# Shaping a nanobody against RsfS

The target was RsfS, the ribosomal silencing factor of Shigella flexneri. Its site lay mainly along a helix that mixed charged and hydrophobic side chains, with additions from neighbouring strands and the end of another helix.

Target sequence: MQGKALQDFVIDKIDDLKGQDIIALDVQGKSSITDCMIICTGTSSRHVMSIADHVVQESRAAGLLPLGVEGENSADWIVVDLGDVIVHVMQEESRRLYELEKLWS

Starting nanobody (VHH): QVQLVESGGGMVQPGGSLRLSCAASGFTFSSYGMSWVRRAPGKGPEWVSYIVPGGLFTIYADSVKGRFTISRDNAKNTLYLQMNSLKPEDTALYYCARDDYYDDNGYDYWGQGTQVTVSS

All structures and effects on binding came from computation, not experiment. Residues were numbered sequentially along each chain, without an antibody scheme. Each round made replacements in the template, the best design up to that point.

## CDR2 along the helix

Round 1 made L56K in the binder's CDR2, where Leu56 lay against the target's Asp53 and Val56. The predicted interaction was undisturbed, and the template stayed. The lysine variant could not be placed reliably, leaving this tolerance unexplained.

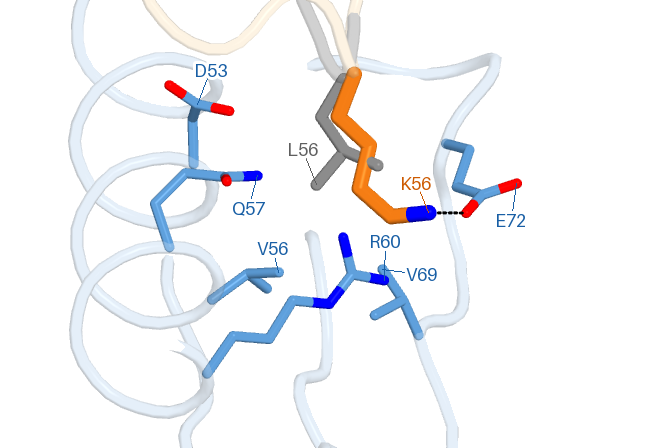
L56K near target Asp53, Val56 and Glu72, with the old side chain gray, the new one orange and target residues blue. Throughout, dashed lines are the polar contacts of just the one model drawn; the text follows the consensus of the predictions, so the two can differ.

Round 2 tried I59Y, enlarging a binder residue that rested on the target's Met49. The result was predicted to be a poorer binder than the template and was dropped. Its pose was uncertain, so crowding by the ring remained only a guess.

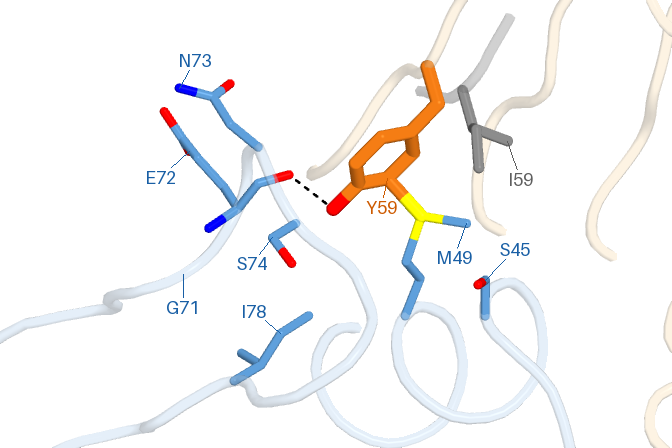
I59Y beside target Ser45, Met49 and Ile78.

## CDR3 near Lys18 and Arg46 of the target

Round 3 tested Y102W, where the binder's Tyr102 leaned on the target's Lys18. The computed verdict was neutral, and tyrosine stayed. No dependable contacts emerged for the larger ring.

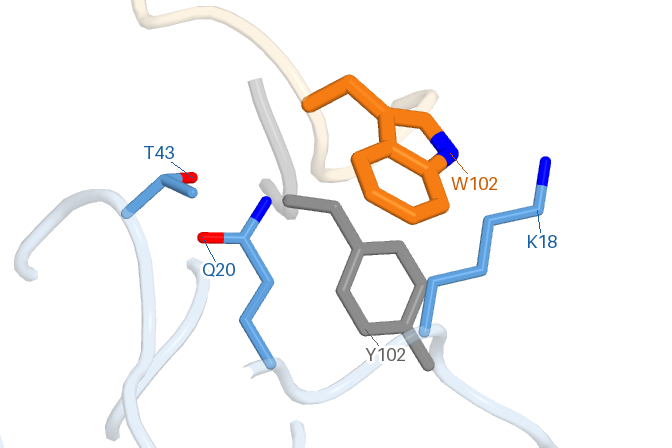
Y102W near target Lys18, Gln20 and Thr43, with the old binder laid onto the new pose.

In round 4 the binder was changed by D104T and Y107V. Asp104 had grazed the target's Ser44 and Arg46, and Tyr107 had grazed that same arginine. No net effect on predicted binding followed, and neither replacement was kept. The new geometry was unresolved, and opposing effects could have cancelled.

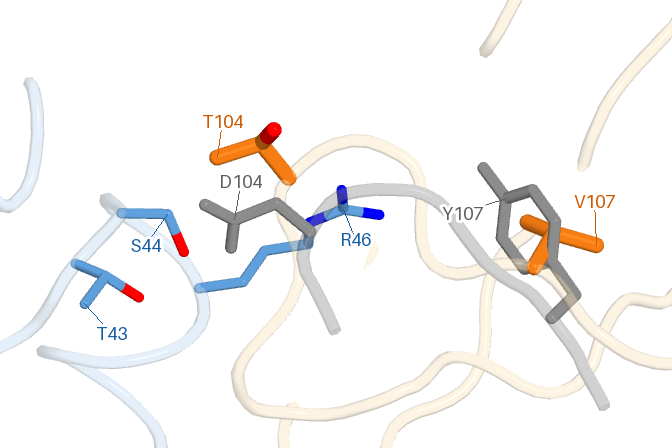
D104T and Y107V near target Thr43, Ser44 and Arg46.

## CDR2 between helix and strands

Round 5 introduced F57N. The binder's Phe57 had nestled among the target's Met49, Ala52, Asp53, Val69, Glu72 and Ile78. Predicted affinity decreased relative to the template, which was retained. The variant had no trustworthy pose, but a small polar amide probably could not cover this largely hydrophobic patch.

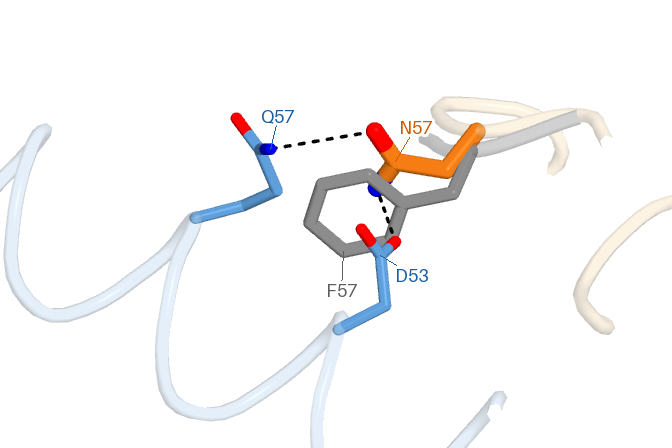
F57N near target Asp53 and Gln57, with the old binder superimposed on the new pose.

Round 6 made F57Y, adding a hydroxyl to the ring on that same patch. The modelled interaction held about level, and phenylalanine stayed. Tyr57 kept the target's Met49, Asp53, Glu72 and Ile78 as partners, but not Ala52 or Val69. Elsewhere the binder's Asp99 lost its salt bridge to the target's Arg46, which gained packing from binder Trp47 and a hydrogen bond from binder Asn105. Binder Tyr102 also hydrogen-bonded to target Lys18. These shifts may have balanced out.

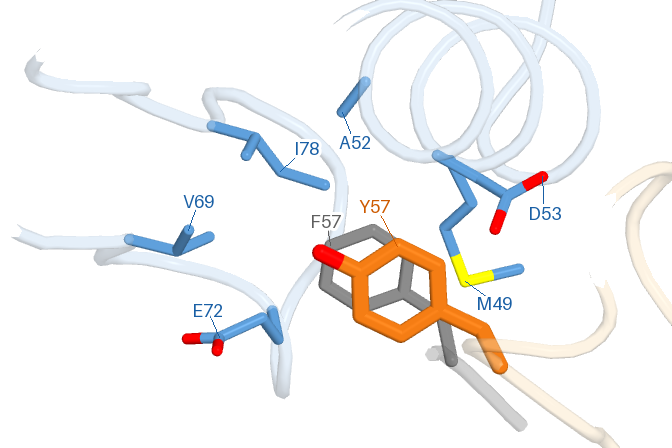
F57Y among target Met49, Ala52, Val69 and Ile78.

## The CDR2 turn over the target's Asp53

Round 7 tried P53A in the binder, whose Pro53 only brushed the target's Ser50 and Asp53. The variant was predicted to bind better and became the template. Ala53 itself scarcely reached target Asp53, while binder Tyr107 gained a hydrogen bond to target Arg46 and binder Val52 lost its packing on target Ser50. Proline restricts the backbone, so removing it may have let the loop settle differently.

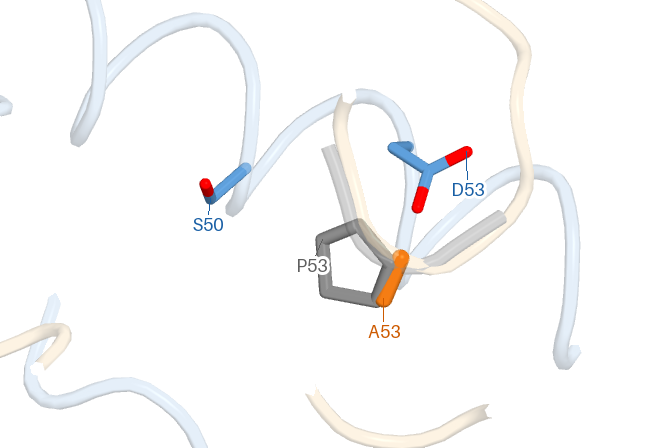
P53A beside target Ser50 and Asp53.

Round 8 tested L56M. In this template, binder Leu56 touched the target's Asp53 and Val56, and its backbone hydrogen-bonded to that aspartate. The predicted verdict was neutral, so leucine stayed. Methionine kept the packing and reached target Val69, but lacked the backbone bond. Binder Asp99 added packing on target Arg46, and binder Tyr102 engaged target Leu17 and the backbone of Asp16. Another hydrophobic side chain apparently served about equally well.

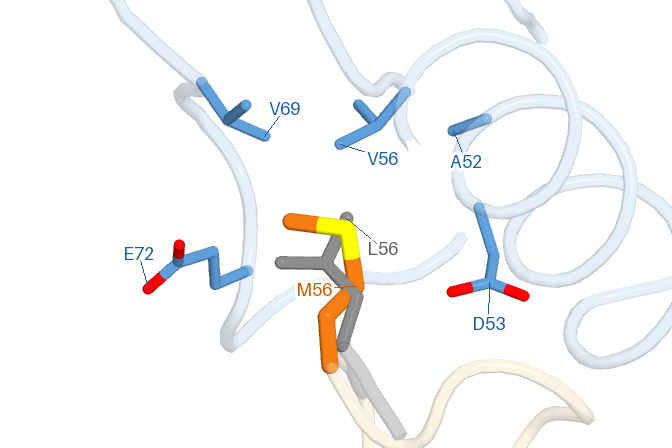
L56M near target Asp53, Val56 and Val69.

In round 9 the binder was changed by L56R, putting a charge where leucine met target Asp53 and Val56. Predicted binding was impaired, and the replacement was discarded. Arg56 touched the target's Val69 and formed a salt bridge with its Glu72, but sat near its positively charged Arg60. Binder Asp99 also lost its bridge to target Arg46. Repulsion and lost contacts probably outweighed the new ion pair.

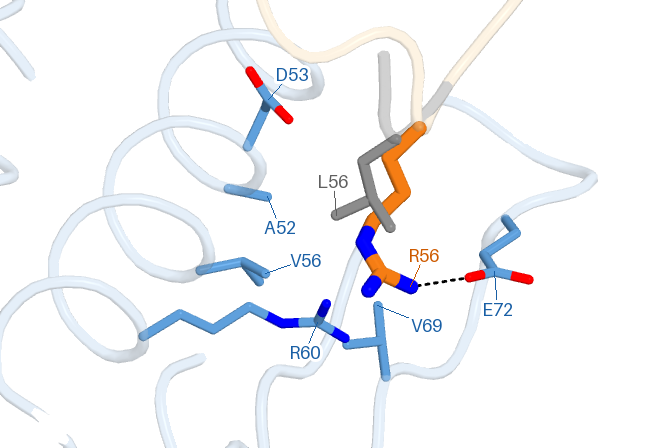
L56R near target Arg60, Val69 and Glu72.

Round 10 repeated L56K, now alongside Ala53, again replacing the leucine on target Asp53 and Val56. Computed affinity fell relative to the template, which stood. No reliable pose showed why lysine fared worse than in round 1. Taken with arginine, it suggested that this template disfavoured positive charge here.

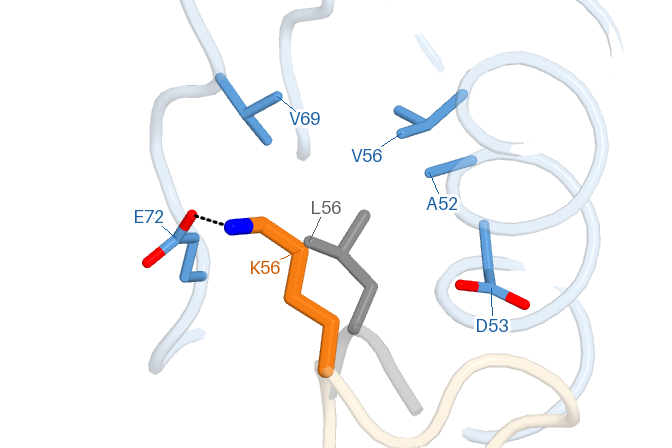
L56K near target Asp53, Val56, Val69 and Glu72.

## Charged and hydrophobic patches on the helix

Round 11 made D99Y, replacing the binder aspartate that formed a salt bridge with the target's Arg46. The replacement left the predicted interaction much as it was and was not adopted. Tyr99 lay against the arginine instead. Binder Val52 regained target Ser50 and binder Ile59 reached target Ser45 and Arg46, while binder Leu56 lost its backbone bond. Added packing plausibly offset the lost polar contacts.

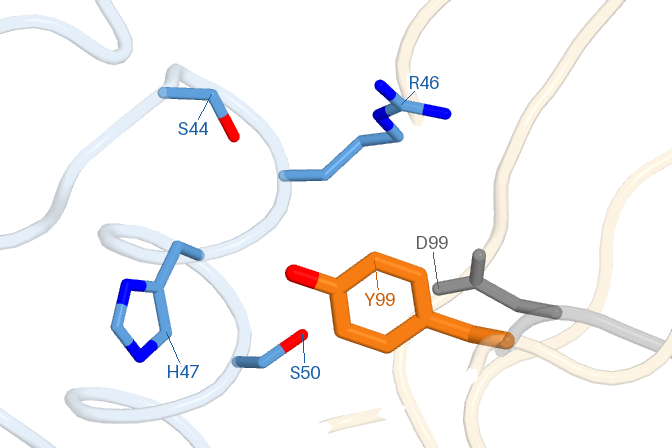
D99Y beside target Arg46, His47 and Ser50.

Round 12 returned to F57Y in the binder, whose phenylalanine still covered the target patch around Met49, Ala52, Val69 and Ile78. This time it was predicted to be a far poorer binder than the template and was rejected. Its contacts could not be established. Only P53A distinguished it from the round 6 variant, so the altered loop may have accommodated the hydroxyl less easily.

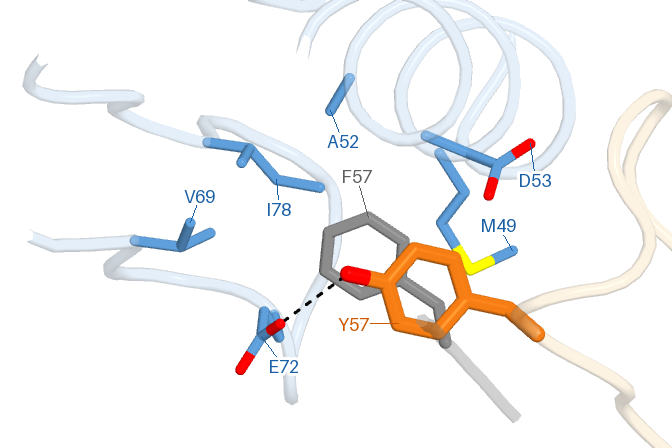
F57Y amid target Met49, Ala52, Asp53 and Ile78.

## Polar contacts of CDR2 and CDR3

Round 13 combined V52T and G106S. Binder Val52 had rested on the target's Met49 and Asp53, while binder Gly106 skimmed its Arg46. The computed verdict was a gain, and both entered the template. Threonine, shaped much like valine, preserved the packing and added a hydrogen bond to target Asp53. Ser106 had no lasting target contact, though binder Trp47 now met Arg46. The new bond was an appealing explanation, but neither replacement was tested alone.

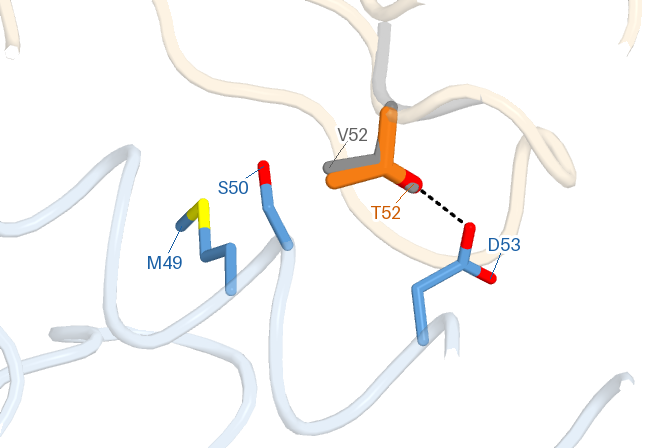
V52T against target Met49, Ser50 and Asp53.

In round 14 the binder was changed by D104Q. By then Asp104 lay against the target's Arg46 and formed a salt bridge with it. There was no net effect on modelled binding, and aspartate stayed. Gln104 packed against target Ser44 and Arg46, hydrogen-bonding to the serine and making a backbone hydrogen bond with the arginine, while binder Thr52 lost its bond to target Asp53. The exchange appeared roughly even.

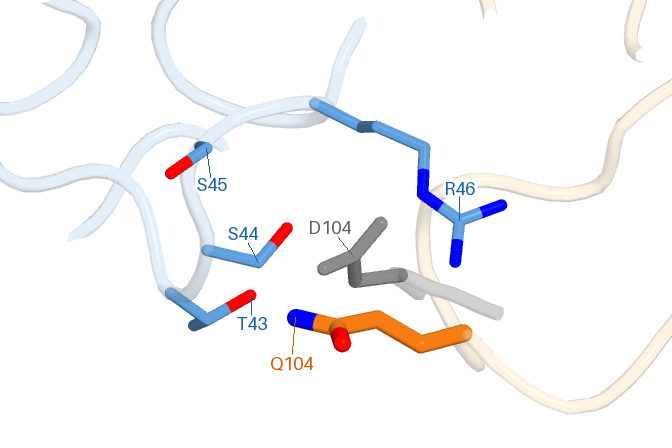
D104Q beside target Ser44 and Arg46.

Round 15 introduced Y102S, removing the binder ring that leaned on the target's Lys18. Predicted affinity increased relative to the template, and the replacement was kept. Ser102 made no persistent target contact, but the target's Arg46 gained a backbone hydrogen bond with binder Ser106 and packing from binder Tyr107. Binder Trp47 left that arginine, and binder Phe57 left target Val69. Since tryptophan had been neutral on the starting template, shedding aromatic bulk may have let CDR3 settle around Arg46.

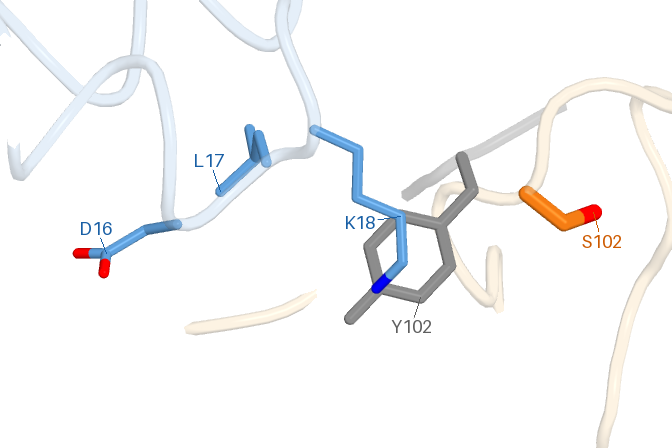
Y102S near target Asp16, Leu17 and Lys18.

## The whole interface

The best design came from round 15 and carried V52T, P53A, Y102S and G106S. It was predicted to bind far better than the starting nanobody, with moderate confidence in the modelled interface.

Final sequence: QVQLVESGGGMVQPGGSLRLSCAASGFTFSSYGMSWVRRAPGKGPEWVSYITAGGLFTIYADSVKGRFTISRDNAKNTLYLQMNSLKPEDTALYYCARDDYSDDNSYDYWGQGTQVTVSS

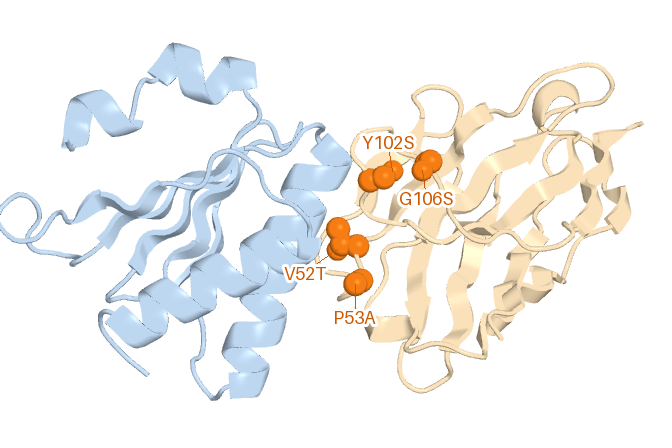
The final complex, with the target pale blue, the binder pale orange and side chains that differ from the start as orange spheres.

The predictions favoured a hydrophobic face on the binder's CDR2: Phe57 over target Met49, Ala52 and Ile78, Ile59 on Met49, and leucine or methionine at position 56 against target Val56. Beside it, the binder's small Thr52, Ala53 and Gly54 hydrogen-bonded to target Asp53, the latter pair through backbone. Binder Tyr50 hydrogen-bonded to target Ser50 and binder Tyr101 rested on target Leu17 and Ser50, though neither was varied.

In CDR3, the predictions favoured a small serine at position 102 and partners around the target's Arg46, supplied by Asp99, Ser106 and Tyr107. Salt bridges to that arginine could be traded for other contacts without a clear predicted cost. The binder replacements to avoid were tyrosine at 59, asparagine at 57 and, once Ala53 was present, tyrosine at 57 or a positive charge at 56.